The target was a putative URI-domain endonuclease from Thiorhodovibrio, possibly one domain of the full protein: MSEGWYVYIAECTDNSYFAGVTQNITDVREGSDYLRHRTVKSVPWCRLVESKSAAILIQTHIRALRRELKEYVIYSELECDRVLNLSKKSA

The starting binder was an antibody Fv: VH: EVQLVESGGGLVQPGGSLRLSCAASGLTLSSNRMRWVRQAPGKGLEWVSLITSSGVTFYADSVKGRFIISRHNSKNILYLQMNSLRAEDTAVYFCARHESGIGLDVWGQGTAVTVSA VL: DIQLTQSPSFLSASVGDRVTITCRASQGILNNLAWYQQKPGRAPKLLIYAASSLQSGVPSRFSGSGSGTVFTLTISSLQPEDFATYYCQQLFNQPWTFGQGTKLEIK

Predicted starting complex, target first:
Amino acid sequence: MSEGWYVYIAECTDNSYFAGVTQNITDVREGSDYLRHRTVKSVPWCRLVESKSAAILIQTHIRALRRELKEYVIYSELECDRVLNLSKKSA
Amino acid sequence: EVQLVESGGGLVQPGGSLRLSCAASGLTLSSNRMRWVRQAPGKGLEWVSLITSSGVTFYADSVKGRFIISRHNSKNILYLQMNSLRAEDTAVYFCARHESGIGLDVWGQGTAVTVSA
Amino acid sequence: DIQLTQSPSFLSASVGDRVTITCRASQGILNNLAWYQQKPGRAPKLLIYAASSLQSGVPSRFSGSGSGTVFTLTISSLQPEDFATYYCQQLFNQPWTFGQGTKLEIK
Repeated sequence: MSEGWYVYIAECTDNSYFAGVTQNITDVREGSDYLRHRTVKSVPWCRLVESKSAAILIQTHIRALRRELKEYVIYSELECDRVLNLSKKSA
Repeated sequence: EVQLVESGGGLVQPGGSLRLSCAASGLTLSSNRMRWVRQAPGKGLEWVSLITSSGVTFYADSVKGRFIISRHNSKNILYLQMNSLRAEDTAVYFCARHESGIGLDVWGQGTAVTVSA
Repeated sequence: DIQLTQSPSFLSASVGDRVTITCRASQGILNNLAWYQQKPGRAPKLLIYAASSLQSGVPSRFSGSGSGTVFTLTISSLQPEDFATYYCQQLFNQPWTFGQGTKLEIK
């Protein structure tokens, strides 16, 4: 039984990036219509978050980013931290 | 048939500068992610820098602000400009292709940098 | 940062021996692990990617296994050209990190 929610960025063989959420990180295609018909090359970014709503908030933010900005989420610790903190700014 | 050849290493004083080159053949740098990785004498491997196919650049904290990765697309040469060099930067520097889902699948032979008074 | 710890750090073995090297990650990395071989004065060479996939041109006596936090590299019958230092690398989260290495020497 999964105990947490993951938000992730997958890279497909067509070089597209796709942001998704899942409880089953071992097969991200299982929970996504977008990925069912595509070949996932890798999952270069994946983080466990506190809730499904937090995961969806972060996913929605990442989906709106241009490719270069998604690369910053993947490769920059500061940008990763900033994105993960989006779910902690609710008051 | 894919080959990476580093050059530009040498002896330099602390505070000095050096530019490394990595000439690529059999691959197009602007279509690939490229990394610099270094290895201090008798030590393990340490990542240094990344340039993505989009041209976005990233650095290890230990070199951020001092090193600049770049490439010349028509010459197909990758560069590492190293400024404000310190003794701890002494290492063999490798360029390598970062292949998504695989790792560093192509490496150059390395070029040695020694930072010593 | 995800730390990788290899064991043993040094290993002495004879030609023909079966050798196993372990890499332990400080957190789960799924199958995002690569193994490299490096001989003195040479660049590293990729052996295994995705924990268990054999890179093209690598002899079948090399195999990788594991997932999550514990991974192994196995050489089923050691050859003279296999004496080298072996590194694991995690490719799950930035920064990518390497294990400290395992030096495999002739007994």

The site combined a helical patch with neighbouring strands and loops. Target Tyr75 lay against heavy Leu50, heavy Thr52, heavy Phe58, heavy His98 and light Gln94. Around it were charged target residues, including Glu11, Arg47, Arg67, Glu71 and Glu77.

Numbering runs sequentially along each chain; residues not marked heavy or light belong to the target. All structures and binding changes were computed predictions, not laboratory measurements.

## Design 1: heavy 33, light 32

Lysines in place of heavy Arg33 and light Asn32 improved the modelled interface, giving a new running best. Heavy Lys33 kept the salt bridge to Glu11, met Tyr75 and shed arginine's close approach to the likewise positive Arg67. Light Lys32 hydrogen-bonded to the Val43 backbone, where asparagine had no lasting contact. Either replacement may have helped.

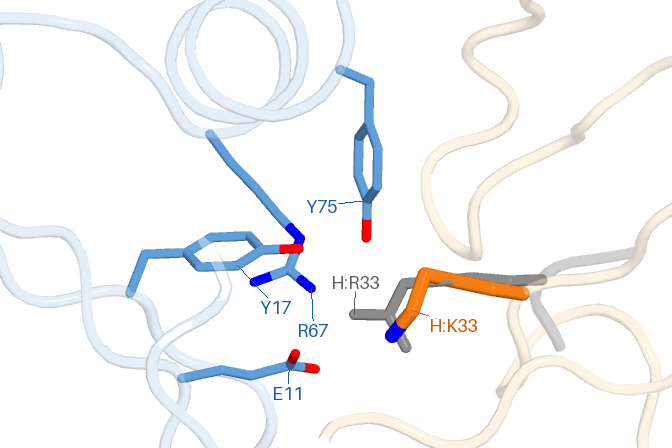
Lysine (orange) in place of heavy Arg33 (gray), with target Glu11, Arg67 and Tyr75 (blue). These views use one predicted model apiece and draw its polar contacts as dashes; the discussion ignores those that don't recur across predictions.

## Design 2: heavy 50, 53 and 100

Aspartate in place of heavy Leu50, arginine in place of heavy Ser53 and tyrosine in place of heavy Ser100 gave a large predicted loss. No reliable pose emerged. Burying a charge against Tyr75, or crowding the spot where heavy Ser100 bonded to Glu11, may have been costly.

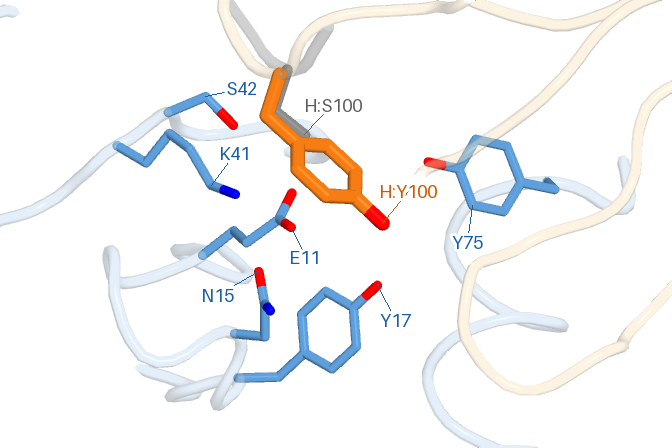
Tyrosine in place of heavy Ser100, overlaid on the earlier pose, with target Glu11, Lys41 and Ser42.

## Design 3: heavy 100, light 94

With histidine in place of heavy Ser100 and tyrosine in place of light Gln94, the modelled interface deteriorated sharply. The serine had met Glu11 and Lys41, and the glutamine Tyr75. The rings were perhaps too bulky, but the pose was too uncertain to tell.

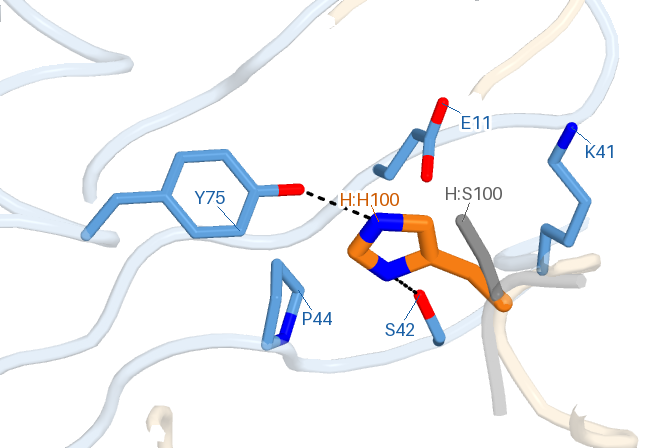
Histidine in place of heavy Ser100, with target Glu11, Lys41 and Ser42.

## Design 4: heavy 54, light 94

Aspartate in place of heavy Ser54 and arginine in place of light Gln94 were expected to make a much weaker binder. The antibody could not be placed confidently. The serine had hydrogen-bonded to both Arg67 and Glu71; a carboxylate might suit the first but repel the second.

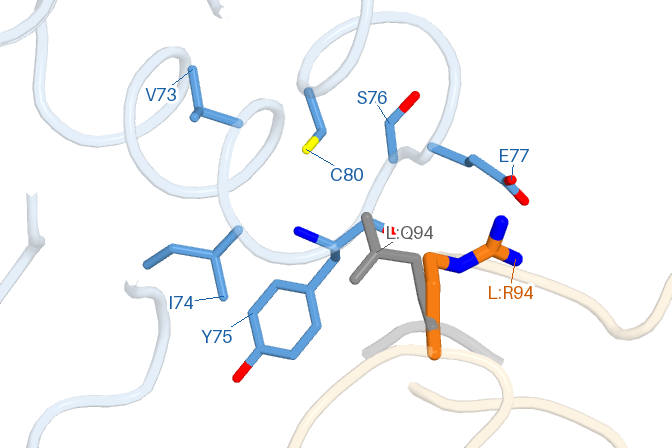
Arginine in place of light Gln94, with target Tyr75 and Glu77.

## Design 5: light 91 and 93

Asparagine in place of light Leu91 and arginine in place of light Asn93 brought a predicted gain, and both were carried forward. Light Arg93 traded a hydrogen bond to Arg47 for a salt bridge to Glu77, plausibly outweighing its nearness to Arg47's positive charge. Light 91 made no consistent contact before or after.

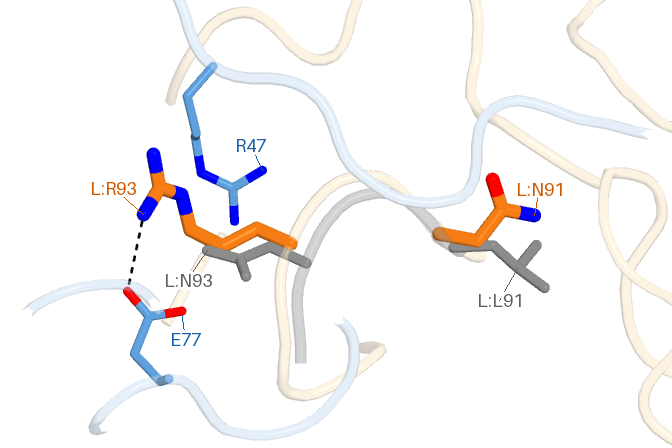
Arginine in place of light Asn93 and asparagine in place of light Leu91, with target Arg47 and Glu77.

## Design 6: heavy 50, light 93

A large predicted loss followed arginine in place of heavy Leu50 and isoleucine in place of light Arg93. There was no dependable pose, but isoleucine could not keep the Glu77 salt bridge, and a long, charged arginine probably fitted poorly where leucine had met Tyr75.

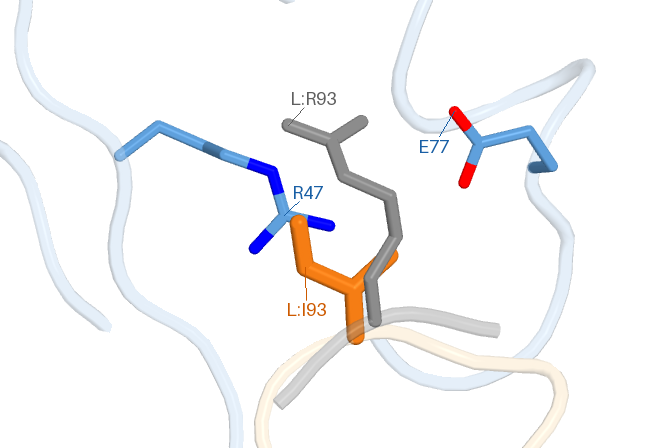
Isoleucine in place of light Arg93, overlaid on the earlier pose, with target Arg47 and Glu77.

## Design 7: heavy 54 and 58

With lysine in place of heavy Ser54 and tryptophan in place of heavy Phe58, the modelled interface deteriorated greatly. Lysine lost serine's bonds to Arg67 and Glu71, while tryptophan kept Tyr75 but lost Tyr72. The antibody shifted, perhaps to accommodate the larger side chains, and light Lys32 released Val43.

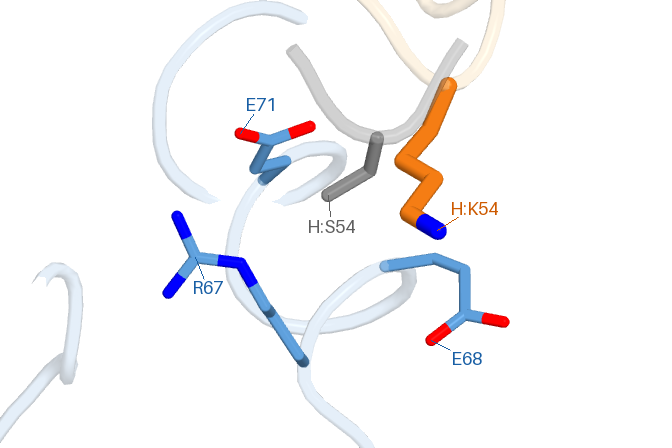
Lysine in place of heavy Ser54, with target Arg67, Glu68 and Glu71.

## Design 8: heavy 100, light 93

Glycine in place of heavy Ser100 and lysine in place of light Arg93 left predicted binding about level, so design 5 remained the running best. Glycine gave up the Glu11 hydrogen bond, and lysine touched Glu77 without a salt bridge. New contacts, heavy Ser53 with Arg67 and heavy Phe58 with Ser76, may have compensated.

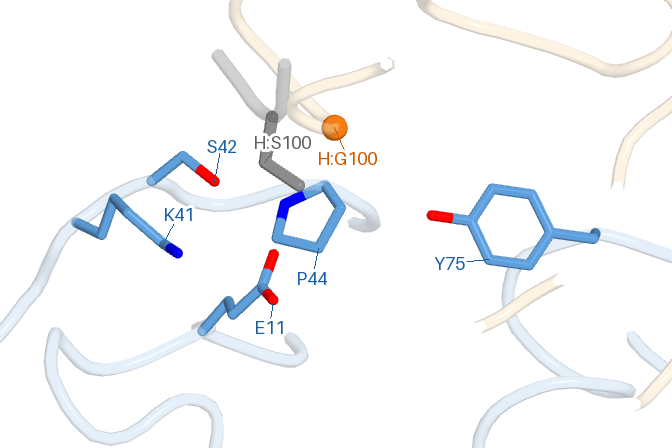
Glycine in place of heavy Ser100, with target Glu11, Ser42 and Pro44.

## Design 9: heavy 33, light 92 and 93

Histidine in place of heavy Lys33, tyrosine in place of light Phe92 and tryptophan in place of light Arg93 were expected to make a stronger binder, which became the running best. Histidine held Glu11 by a hydrogen bond instead of a salt bridge. Where phenylalanine had only grazed Cys46 and Arg47, tyrosine packed against both, bonding to the Cys46 backbone and, through its own backbone, to Arg47. Tryptophan left Glu77 and lay against Arg47.

Positive charges near Lys41 and Arg47 had also gone. Less repulsion and closer packing may both have contributed, though no replacement was tested alone.

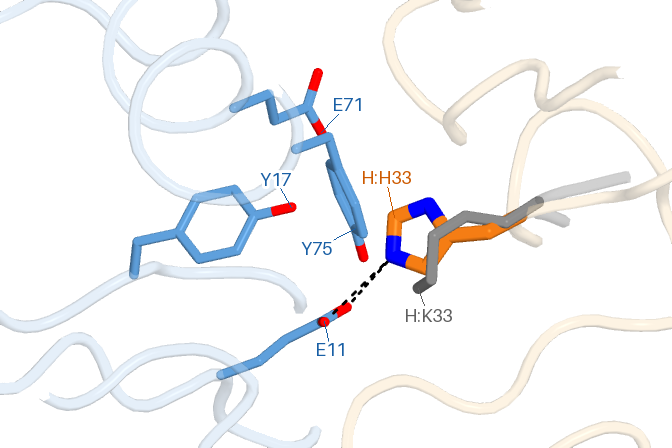
Histidine in place of heavy Lys33, with target Glu11 and Tyr75.

## Design 10: heavy 33, 50 and 101

Phenylalanine in place of heavy His33, serine in place of heavy Leu50 and lysine in place of heavy Gly101 produced a large predicted loss. The pose was unresolved. Phenylalanine could not hydrogen-bond to Glu11, and serine presumably offered Tyr75 less nonpolar surface than leucine had.

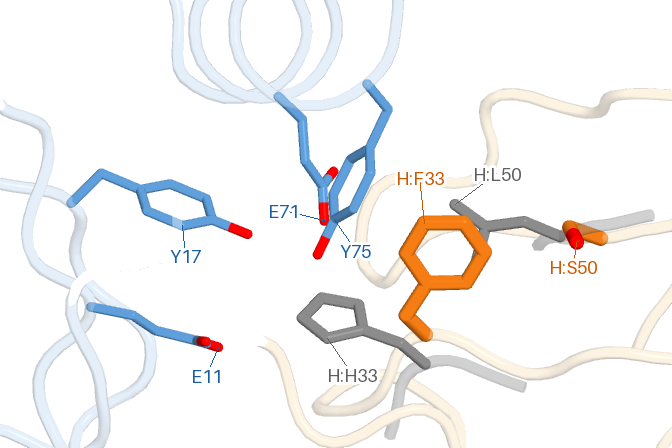
Phenylalanine in place of heavy His33 and serine in place of heavy Leu50, with target Glu11 and Tyr75.

## Design 11: heavy 100, light 92

Histidine in place of heavy Ser100 and alanine in place of light Tyr92 made the modelled interface deteriorate markedly. Histidine bonded to Glu11 and Tyr75 but lost Ser42. Alanine abandoned Cys46 and Arg47, and light Lys32 lost Val43. The added contacts apparently could not make up for releasing this stretch of the target.

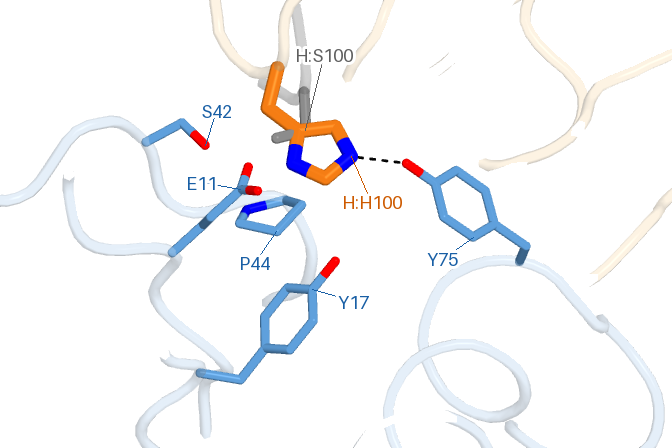
Histidine in place of heavy Ser100, with target Glu11, Pro44 and Tyr75.

## Design 12: heavy 100, light 30

With arginine in place of heavy Ser100 and phenylalanine in place of light Leu30, a much weaker binder was expected. Arginine rested against Lys41, without serine's bonds to Glu11 and Ser42, which seems the likelier cost. Phenylalanine exchanged leucine's contact with Tyr6 for Ile25 and Cys46.

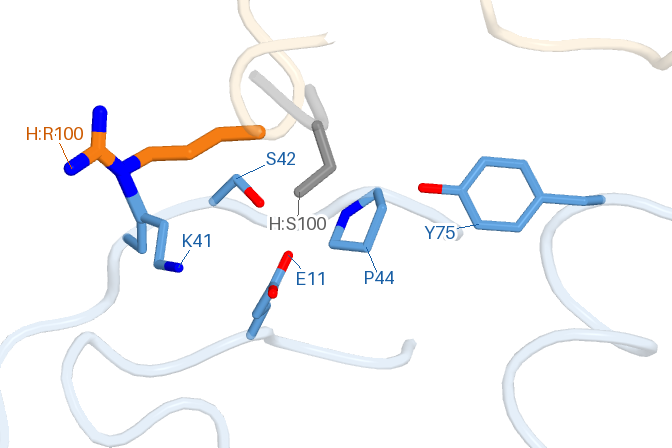
Arginine in place of heavy Ser100, with target Glu11, Lys41 and Ser42.

## Design 13: heavy 50 and 100, light 32

Tryptophan in place of heavy Leu50, arginine in place of heavy Ser100 and leucine in place of light Lys32 led to a steep predicted loss. No trustworthy pose explained it, although the replacements removed partners of Tyr75, Glu11, Ser42 and Val43 all at once.

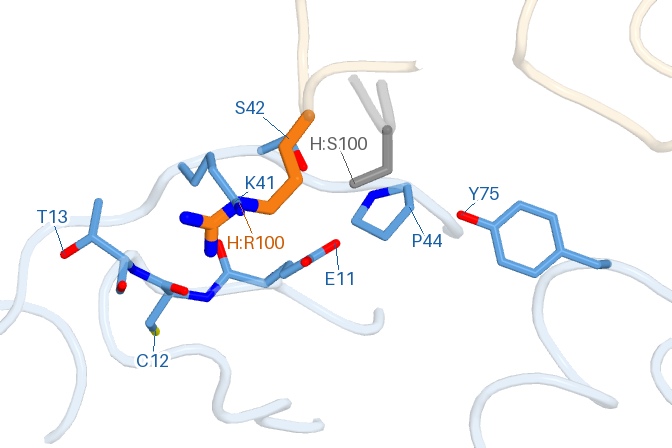
Arginine in place of heavy Ser100, overlaid on the earlier pose, with target Glu11 and Ser42.

## Design 14: heavy 54 and 101, light 92

With tyrosines in place of heavy Ser54 and heavy Gly101, and aspartate in place of light Tyr92, the modelled interface deteriorated severely. Aspartate gained a salt bridge to Arg47 but lost Cys46. Heavy Tyr54 kept Arg67 but not Glu71. Heavy Tyr101 only brushed the target and may have disturbed heavy Ser100, which lost its bonds to Ser42.

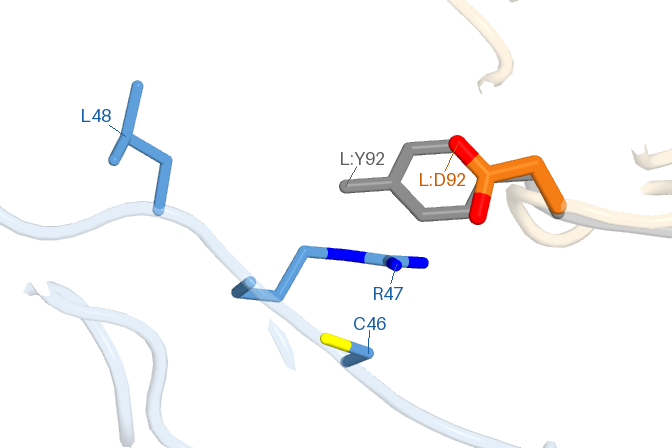
Aspartate in place of light Tyr92, with target Cys46 and Arg47.

## Design 15: heavy 33 and 58

Phenylalanine in place of heavy His33 and leucine in place of heavy Phe58 gave a large predicted loss. The new ring lay against Glu71 and Tyr75 without bonding to Glu11, while leucine met Tyr75 and Ser76 but missed Tyr72. Both the polar bond and the broad aromatic contact may have mattered.

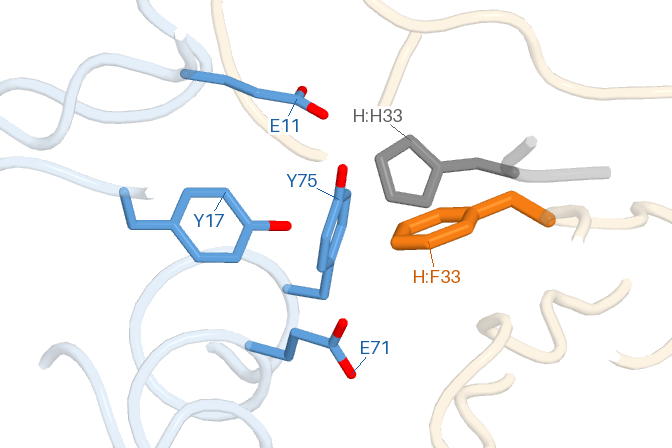
Phenylalanine in place of heavy His33, with target Glu11, Glu71 and Tyr75.

## Design 16: heavy 56, light 30

Serine in place of heavy Val56 and arginine in place of light Leu30 were expected to yield a weaker binder. Serine swapped packing against Glu68 and Tyr72 for a hydrogen bond to Glu71. Arginine left Tyr6 and scarcely reached Ile25 and Cys46. Nonpolar packing seemed preferable at one or both positions.

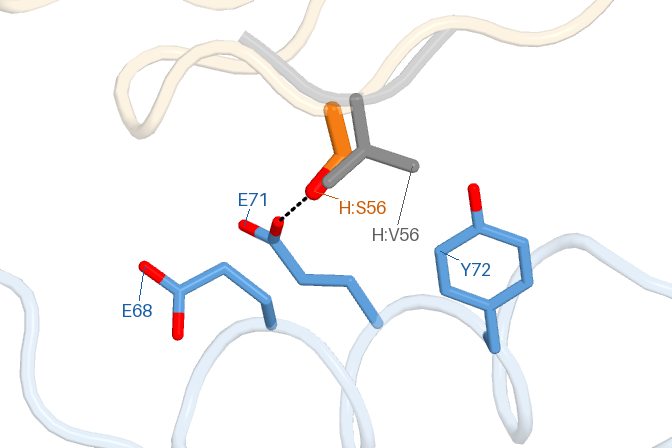
Serine in place of heavy Val56, with target Glu68, Glu71 and Tyr72.

## Design 17: heavy 54, light 32

With lysine in place of heavy Ser54 and leucine in place of light Lys32, the predicted loss was large. Lysine set a probably repulsive charge beside Arg67, where serine had bridged Arg67 and Glu71. Leucine's side chain, lacking a donor, could not keep the bond to the Val43 backbone.

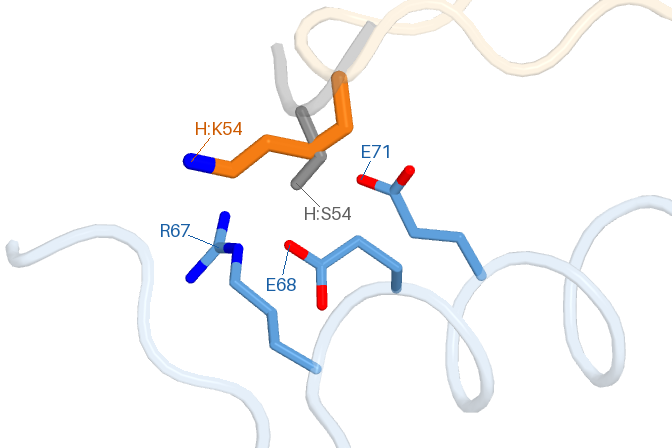
Lysine in place of heavy Ser54, with target Arg67 and Glu71.

## Design 18: heavy 54 and 58, light 32

Asparagine in place of heavy Ser54, arginine in place of heavy Phe58 and glycine in place of light Lys32 made the modelled interface deteriorate sharply. The antibody took a different pose. Asparagine met Tyr72 instead of Arg67 and Glu71, and glycine lost Val43. Arginine left Tyr72, bonded to the Tyr75 backbone and touched Glu77, apparently too little to compensate.

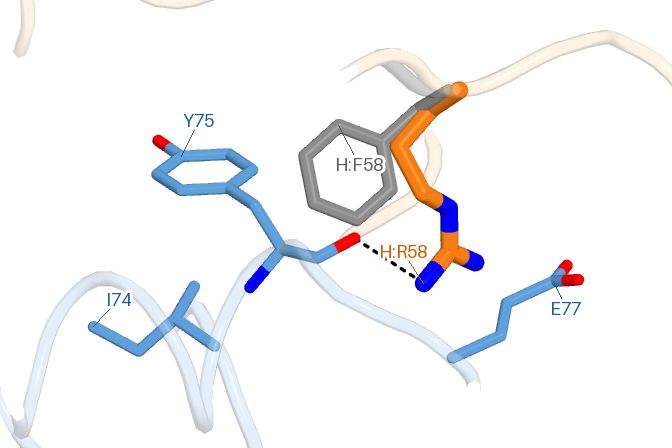
Arginine in place of heavy Phe58, with the old binder overlaid on the new pose beside target Tyr75 and Glu77.

## What the predictions favored

Design 9 was the best overall, expected to be a much stronger binder than the start. It carried heavy His33, light Lys32, light Asn91, light Tyr92 and light Trp93: VH: EVQLVESGGGLVQPGGSLRLSCAASGLTLSSNHMRWVRQAPGKGLEWVSLITSSGVTFYADSVKGRFIISRHNSKNILYLQMNSLRAEDTAVYFCARHESGIGLDVWGQGTAVTVSA VL: DIQLTQSPSFLSASVGDRVTITCRASQGILNKLAWYQQKPGRAPKLLIYAASSLQSGVPSRFSGSGSGTVFTLTISSLQPEDFATYYCQQNYWQPWTFGQGTKLEIK

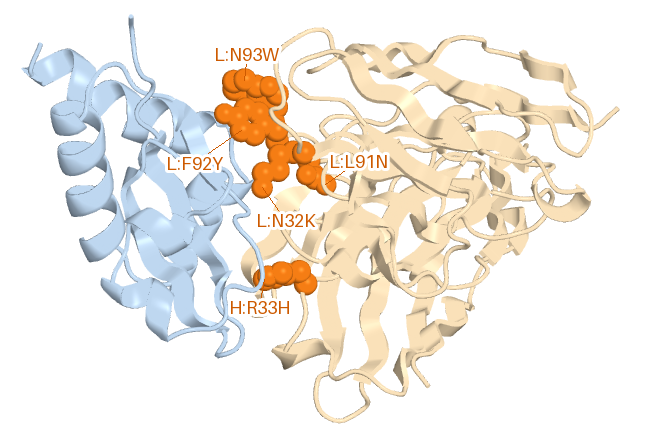
The final complex, with the target pale blue, the binder pale orange and side chains changed from the start as orange spheres.

Because replacements always came in groups, each position's preference is an inference. On the helical patch, the predictions favored nonpolar packing against Tyr72 and Tyr75 from heavy Leu50, heavy Val56 and heavy Phe58, supported by heavy His98 and light Gln94. Small hydroxyl side chains at heavy 52 to 54 suited the oppositely charged Arg67 and Glu71.

Near Glu11, they favored a hydrogen-bond donor at heavy 33 and a small residue, serine or glycine, at heavy 100. Along Val43 to Arg47, they favored a long donor at light 32 and aromatic residues at light 92 and 93, with tyrosine at light 92 bonding to the target's backbone.

They argued against bulk at heavy 100 or 101, larger or charged residues at heavy 54, and giving up the nonpolar fit around Tyr72 and Tyr75, even for a new hydrogen bond.